The binder covers a strand near the start of the target, an IS200-like transposase domain from Paraclostridium, along with the loops around that strand. It is a 93-residue minibinder that pairs its first strand with the target's and lays its first helix alongside.

Target sequence: MREKYRIDKKRISYLKYNYIFCPRYRRKIFENDEVKKRFYDVIKSEAELLNIKILSIYCGDDYCKLQVNALSDISPHDIIVKFKISSSKVLRSEFDHLNHLESLWTRASFVTTEDEIYDDVLNEYLELQKKRG

Starting binder: GKKKKKKKLALVLEISSSNPKISKLLDKLFKKAKKSLDKFFEKVEKQEGGGFTDDDKKELKDDFQSEVDEFFEEVKKNGLSVKDIDKYTLKVQ

Folding the sequences together gives this model.
């Protein structure tokens, strides 16, 4: 049962969250491989600080799918807010073509405890984001 | 299309105490809970389709509840106070 659930001296938990989030205006920031590589590094570093295990991460040109195994200390909403803040700060500070943006990500995020996000769910969510900054 | 199955499970069992005698009893509780949870995942992995049924979740929750009830009885038997339990959460969804 490797990596199914988490246990320490005060709790047992199984809290697996799947997220979709995307840049404002569906900017294709991940077409730039240096941005994508730096983004992965930031997400991995933030996960370590939050004591969150990254189970999978995938970036298309204008979205990110992220699956985590979390503890009960932090809500699924607070998790994605922290990832958005840290990655926005780093990417906007380190890339000239991004440094004039006030924020990088849309305010909305998709989250589910389903074990996978299938393409039809992903495509439906991304279509809704076309109308959002 | 119902070809895709859903695996939805969110679970937390949390009990803590700063009283070292109660903390020792908690170690026993978490060992039993771990066994029940490992058994649950073994059963689900052997099931065709691999889903988490409502019956399976109910069985797991009942097992956890029974083990928690035993823990509280041991606390009383040892002359300890349940008021020294700092936090208690049991969710299986």
């Amino acid at each position: 049962m490797r990596e199914k659930y988490r246990i320490d001296k005060k709790r047992i938990s199984y809290l697996k969250y799947n997220y979709i989030f995307c840049p404002r205006y569906r900017r294709k920031i991940f077409e730039n491989d240096e941005v994508k590589k730096r983004f992965y590094d930031v997400i991995k570093s933030e996960a370590e600080l939050l004591n969150i295990k990254i189970l999978s991460i995938y970036c298309g040109d204008d979205y990110c799918k992220l699956q985590v195994n979390a503890l009960s200390d932090i809500s699924p909403h607070d998790i994605i807010v922290k990832f958005k803040i840290s990655s926005s700060k780093v990417l906007r500070s380190e890339f000239d073509h991004l440094n004039h943006l006030e924020s990088l990500w849309t305010r909305a995020s998709f989250v589910t405890t389903e074990d996978e996000i299938y393409d039809d769910v992903l495509n439906e969510y991304l279509e809704l984001q076309k109308k959002r900054g | 299309g119902k070809k895709k199955k859903k695996k939805k499970l969110a679970l937390v069992l949390e009990i803590s105490s700063s009283n070292p005698k109660i903390s020792k009893l908690l170690d026993k509780l978490f060992k039993k809970a771990k066994k029940s949870l490992d058994k649950f995942f073994e059963k689900v992995e052997k099931q065709e389709g691999g889903g988490f049924t409502d019956d399976d979740k109910k069985e797991l929750k009942d097992d956890f509840q029974s083990e928690v009830d035993e823990f509280f009885e041991e606390v009383k038997k040892n002359g300890l106070s349940v008021k020294d339990i700092d936090k208690y959460t049991l969710k299986v969804q």

Nothing here is measured in a laboratory: all structures and binding effects are computed. Replacements are always in the binder, and each variant is made from, and compared with, the best design so far.

## Variant 1

Problem: The replacement is K to A at position 8, a loop residue resting against target E114. Is this predicted to be a better binder?

Solution: No, the two are predicted to be on par, and the starting design stays. A8 only grazes target T113, while binder F52 gains contact with target Y14. The lysine seems dispensable here.

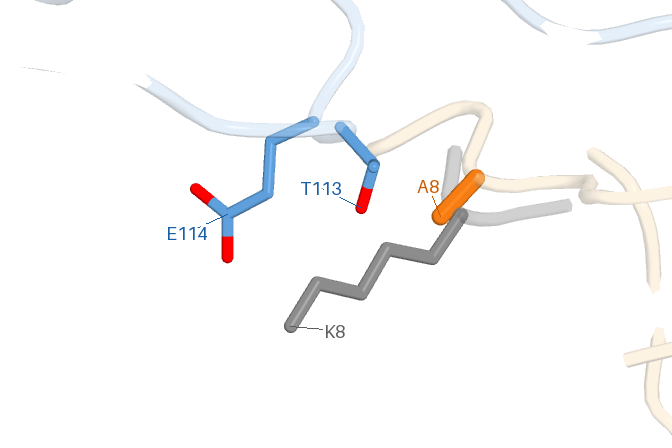
K to A at position 8 near target T113 and E114, with the old side chain gray, the new one orange and target residues blue. The close-ups each come from a single predicted structure, whose polar contacts are dashed; the discussion ignores those that don't recur across predictions.

## Variant 2

Problem: Helix residue D38 touches target Y5 and hydrogen-bonds to it. With D to F at position 38, is modelled binding tighter, looser or the same?

Solution: Far looser in the prediction, so D38 stays. The binder cannot be placed reliably. Phenylalanine cannot make that hydrogen bond, and its ring may crowd the tyrosine.

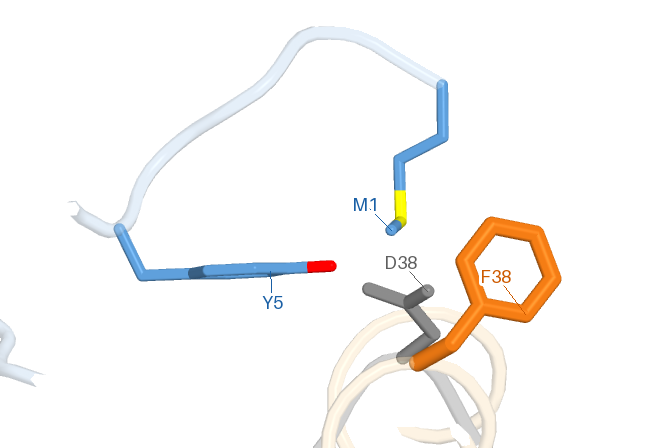
D to F at position 38, with target M1 and Y5.

## Variant 3

Problem: Helix residue L37 also leans on target Y5. Does L to V at position 37 send predicted binding up, send it down or leave it flat?

Solution: Predicted binding goes up, and this becomes the best design so far. V37 touches both Y5 and I12 of the target. A shorter, still hydrophobic side chain may let the helix settle more snugly against them.

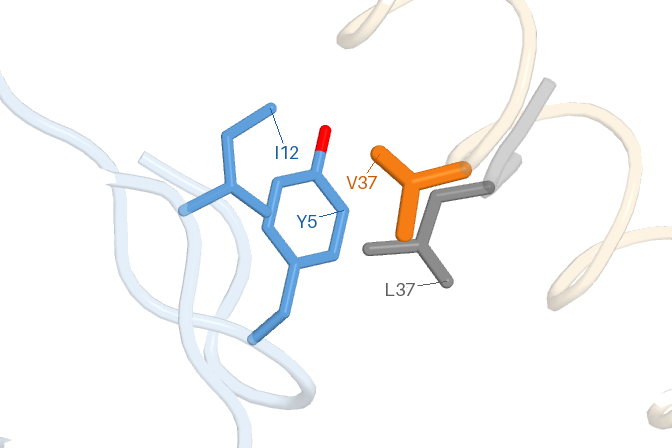
L to V at position 37, with target Y5 and I12.

## Variant 4

Problem: This variant combines K to R at position 7, V to W at position 12 and V to L at position 37. On the target, loop residue K7 forms a salt bridge with D115, strand residue V12 contacts L15 and S72, and V37 meets Y5 and I12. Is it expected to bind better?

Solution: No, it is predicted to bind less well and is dropped. R7 touches target D115 without the salt bridge, W12 loses target L15, and L37 keeps both partners. Binder L13 gains target I12 and binder K34 gains target Y5, but binder L11 loses target I12 and binder E14 its hydrogen bond to target S72. Tryptophan may shift the strand, though undoing the valine at position 37 could also explain the decline.

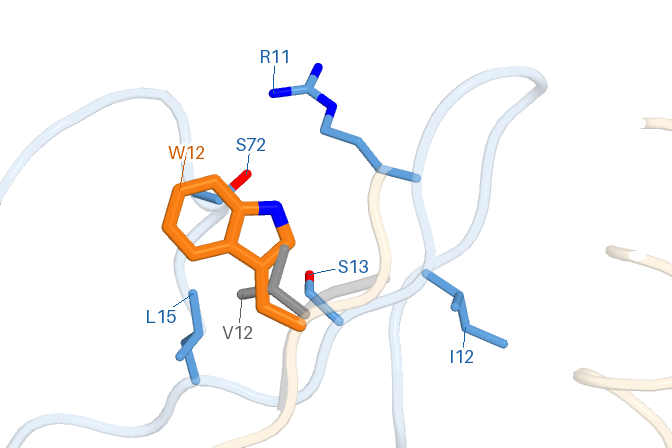
V to W at position 12, with target R11, I12, S13, L15 and S72.

## Variant 5

Problem: Take V to W at position 12, K to V at position 34 and F to M at position 41. V12 contacts target L15 and S72; on the helix, K34 touches target I7, and F41 target Y5 and Y14. Tighter, looser or the same?

Solution: Modelled binding is much looser, and nothing is kept. W12 hydrogen-bonds to target S72 but again loses L15. V34 only brushes the target, M41 loses target Y14, and binder V37 loses target I12. Weaker packing probably outweighs the new bond, though no single replacement can be blamed.

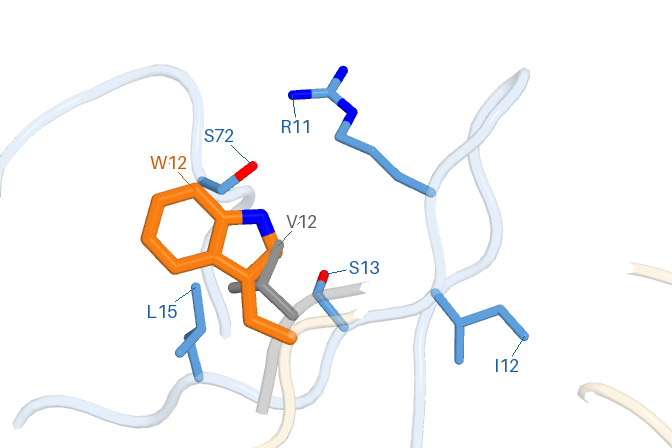
V to W at position 12, beside target R11, I12, S13, L15 and S72.

## Variant 6

Problem: The replacements are K to E at position 4, L to K at position 11 and F to A at position 41. Loop residue K4 has no lasting partner. Strand residue L11 lies against target I12, S13 and Y14, pairing backbones with Y14, and F41 touches target Y5 and Y14. Up, down or flat?

Solution: Predicted binding goes sharply down, with no dependable arrangement of the complex, so the variant is discarded. Removing two hydrophobic side chains around target Y14 is a plausible cause.

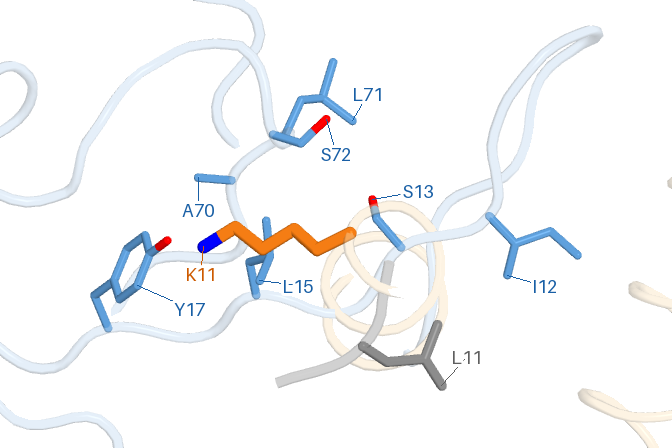
L to K at position 11, overlaid on the earlier pose, with target I12, S13, L15, Y17, A70, L71 and S72.

## Variant 7

Problem: Loop residue K5 makes no consistent contact with the target. Does K to R at position 5 give a better predicted binder?

Solution: No, the predictions are about level, and K5 stays. R5 finds no regular partner either, so exchanging one positive charge for another seems to matter little in this setting.

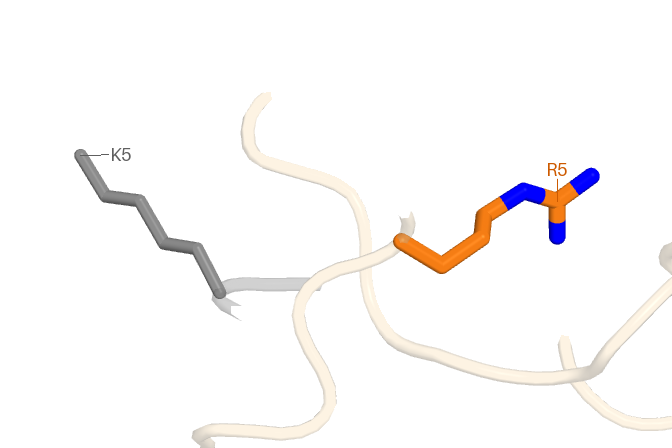
K to R at position 5, with the old binder overlaid on the new pose and no target residue close enough to draw.

## Variant 8

Problem: Strand residue A10 only skims target Y14 and L15. What is the verdict on A to Q at position 10: tighter, looser or the same?

Solution: Tighter in the prediction, making this the best design so far. Q10 lies against target L15 and T113 and hydrogen-bonds to the backbone of target K16. Its slim, polar side chain appears to reach partners that alanine cannot.

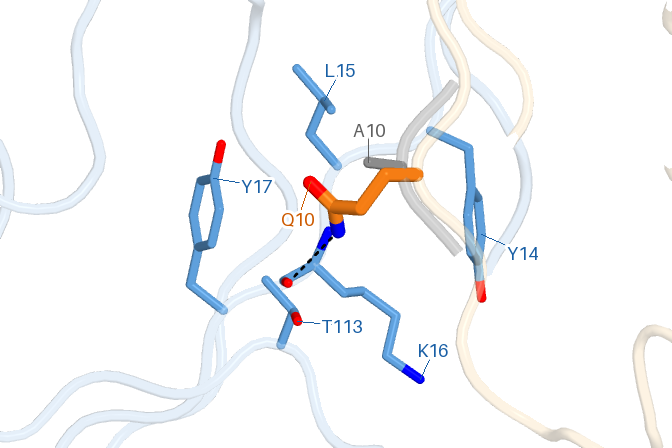
A to Q at position 10, with target Y14, L15, K16, Y17 and T113.

## Variant 9

Problem: Consider K to R at position 8, Q to A at position 10 and K to Y at position 34. K8 now hydrogen-bonds to target T113 and forms a salt bridge with target E114. Q10 engages target L15, K16 and T113, and K34 touches target I7. Up, down or flat?

Solution: Predicted binding goes down, and the variant is set aside. R8 keeps target T113 but loses the salt bridge, A10 hardly reaches the target, and Y34 adds target I12. Giving up glutamine is the likeliest cause, given variant 8, although it is not isolated here.

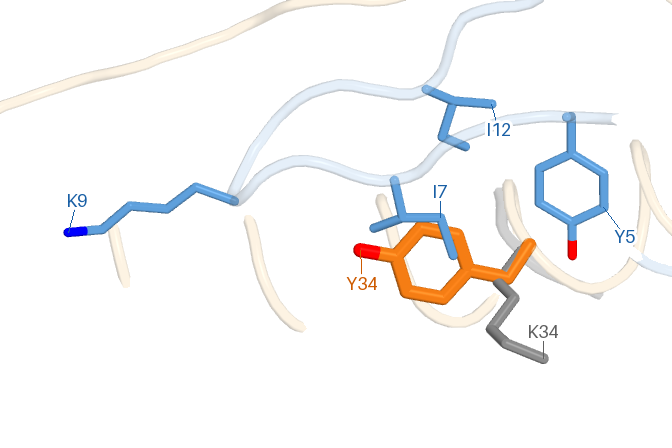
K to Y at position 34, with target Y5, I7, K9 and I12.

## Variant 10

Problem: F41 spans target Y5 and Y14. Is the binder expected to improve with F to V at position 41?

Solution: No, it is predicted to be far poorer, and F41 stays. Its position on the target becomes uncertain. Valine is hydrophobic but probably too short to bridge the tyrosines as an aromatic ring does.

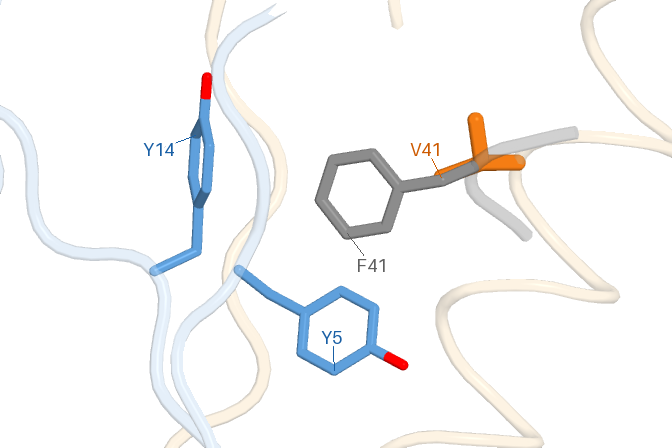
F to V at position 41, overlaid on the earlier pose, with target Y5 and Y14.

## Variant 11

Problem: Strand residue L13 hydrogen-bonds with target I12, backbone to backbone. Does L to I at position 13 make modelled binding tighter, looser or the same?

Solution: Far looser by prediction, so the replacement is not adopted. No trustworthy complex emerges. The contacts do not explain this, since isoleucine offers the same backbone groups and generally suits strands.

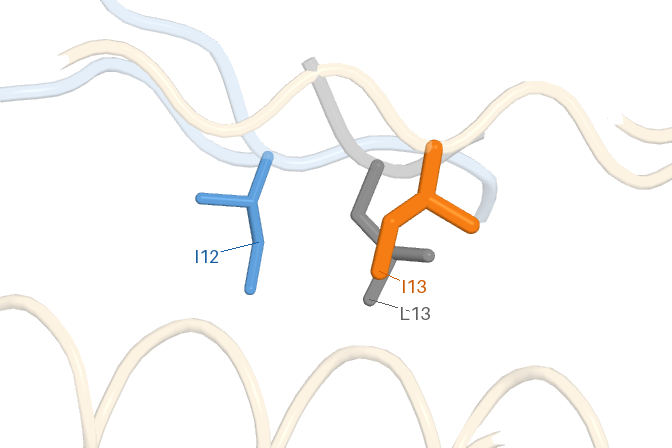
L to I at position 13, overlaid on the earlier pose, with target I12.

## Variant 12

Problem: This variant carries I to E at position 15, A to V at position 33 and E to Y at position 45. Strand residue I15 pairs backbones with target K10. On the helix, A33 grazes target I12 and E45 now has no stable partner. Up, down or flat?

Solution: Predicted binding goes steeply down, the binder has no clear placement, and all three are dropped. A charge at position 15 might unsettle the strand, but the effects cannot be separated.

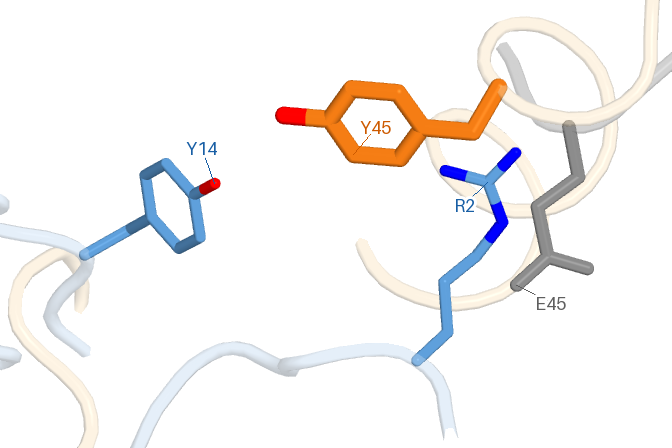
E to Y at position 45, overlaid on the earlier pose, with target R2 and Y14.

## Variant 13

Problem: The helix receives V to N at position 37, F to A at position 41 and E to A at position 45. V37 touches target Y5 and I12, F41 touches target Y5 and Y14, and E45 lacks a steady contact. Is this a better predicted binder?

Solution: No, it is predicted to be much poorer and is not kept. The complex is left unresolved. Polar asparagine and small alanine probably strip away much of the hydrophobic surface facing target Y5.

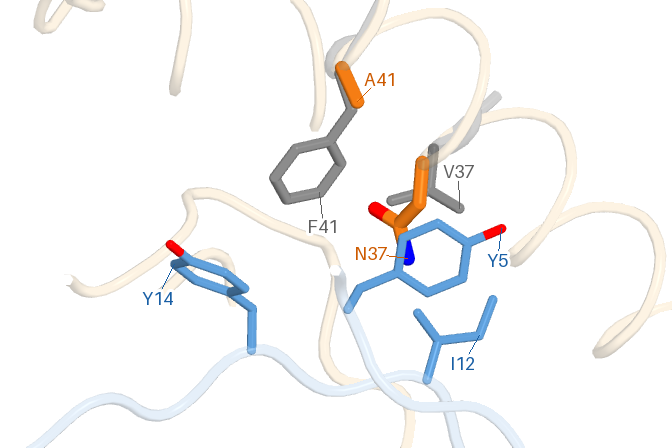
F to A at position 41 and V to N at position 37, overlaid on the earlier pose, with target Y5, I12 and Y14.

## Variant 14

Problem: L11 lies along target I12, S13 and Y14 and pairs backbones with Y14. With L to K at position 11 alone, is binding tighter, looser or the same?

Solution: Modelled binding is far looser, with no convincing placement, so L11 stays. Lysine likely puts a charge where hydrophobic packing is needed. This replacement could by itself account for variant 6.

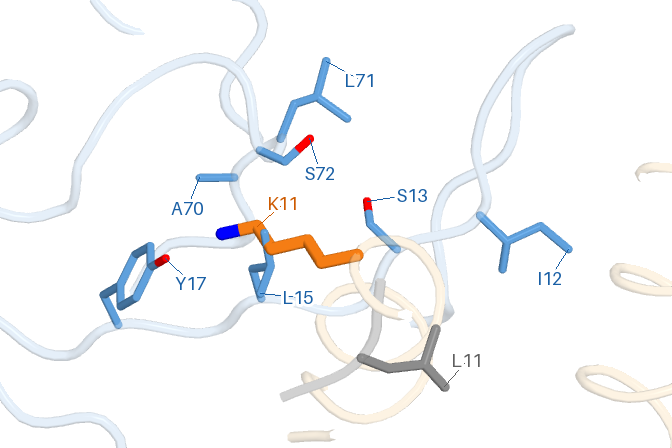
L to K at position 11, laid onto the earlier pose, beside target I12, S13, L15, Y17, A70, L71 and S72.

## Variant 15

Problem: Combine K to R at position 5, K to P at position 8 and L to I at position 13. K5 has no settled partner, K8 bonds with target T113 and E114, and L13 pairs backbones with target I12. Up, down or flat?

Solution: Predicted binding goes up, and all three enter the best design so far. R5 rests on target Y118 and forms a salt bridge with target D120. P8 gives up the lysine's polar bonds but touches target E114. I13 keeps the backbone pairing and also presses against target I12.

Alone, the arginine was neutral in an earlier design and the isoleucine strongly unfavorable, so context appears to matter. Proline may stiffen the loop and orient R5, but it is never tested alone.

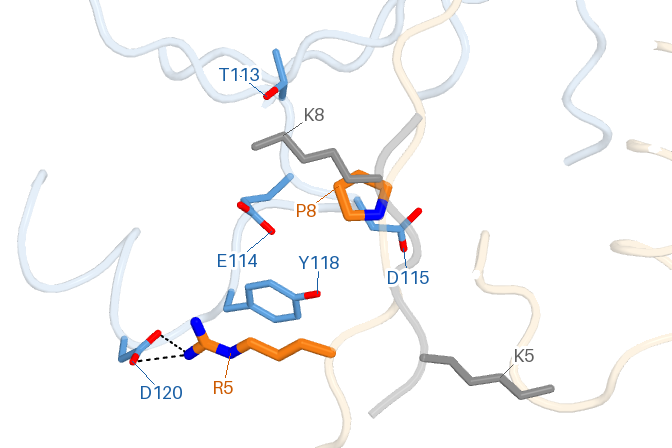
K to P at position 8 and K to R at position 5, with target T113, E114, D115, Y118 and D120.

## Variant 16

Problem: The replacements are R to M at position 5, Q to Y at position 10 and V to Y at position 37. On the target, R5 engages Y118 and D120, Q10 engages L15, K16 and T113, and V37 meets Y5 and I12. Is this expected to bind better?

Solution: No, predicted binding is far poorer, and none is kept. The binder finds no well-defined position. Methionine cannot form the salt bridge, and either tyrosine may be too bulky, but their shares are unknown.

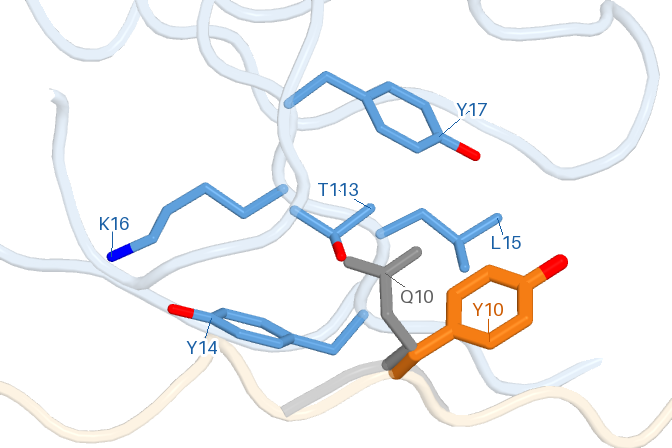
Q to Y at position 10, overlaid on the earlier pose, with target Y14, L15, K16, Y17 and T113.

## What the target wants

The best design overall is variant 15, carrying R5, P8, Q10, I13 and V37. It is predicted to bind far better than the starting design, and its interface is modelled with confidence.

Final binder: GKKKRKKPLQLVIEISSSNPKISKLLDKLFKKAKKSVDKFFEKVEKQEGGGFTDDDKKELKDDFQSEVDEFFEEVKKNGLSVKDIDKYTLKVQ

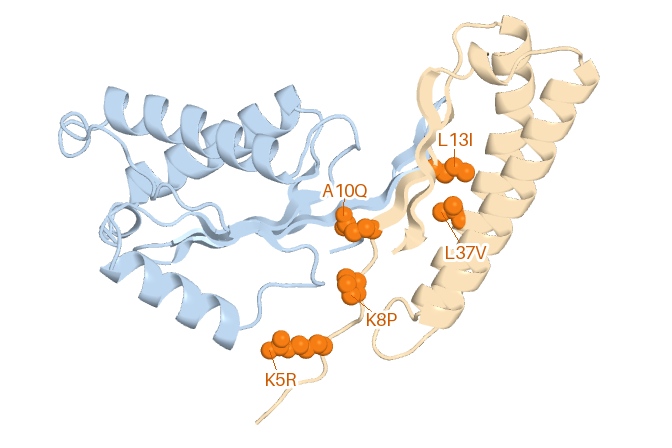
The whole final complex, with the target pale blue, the binder pale orange and side chains that differ from the start as orange spheres.

The predictions favor a binder strand whose positions 11, 13 and 15 pair backbones with target Y14, I12 and K10. Position 11 suits hydrophobic leucine, and position 10 a glutamine that reaches the backbone of target K16. Compact valine at position 12 keeps contact with target L15.

On the helix, they favor a small hydrophobic residue at position 37 against target Y5 and I12, a hydrogen-bonding aspartate at 38 for target Y5, and an aromatic ring at 41 across target Y5 and Y14. Loop residues R5 and P8, which reach target Y118, D120 and E114, are favored as a set with I13.

The clearest things to avoid, by prediction, are lysine at position 11, phenylalanine at 38, a small side chain at 41, and isoleucine at 13 without the accompanying loop replacements. Bulky aromatics at positions 10, 12 and 37 also look unfavorable, though they appear only in combinations.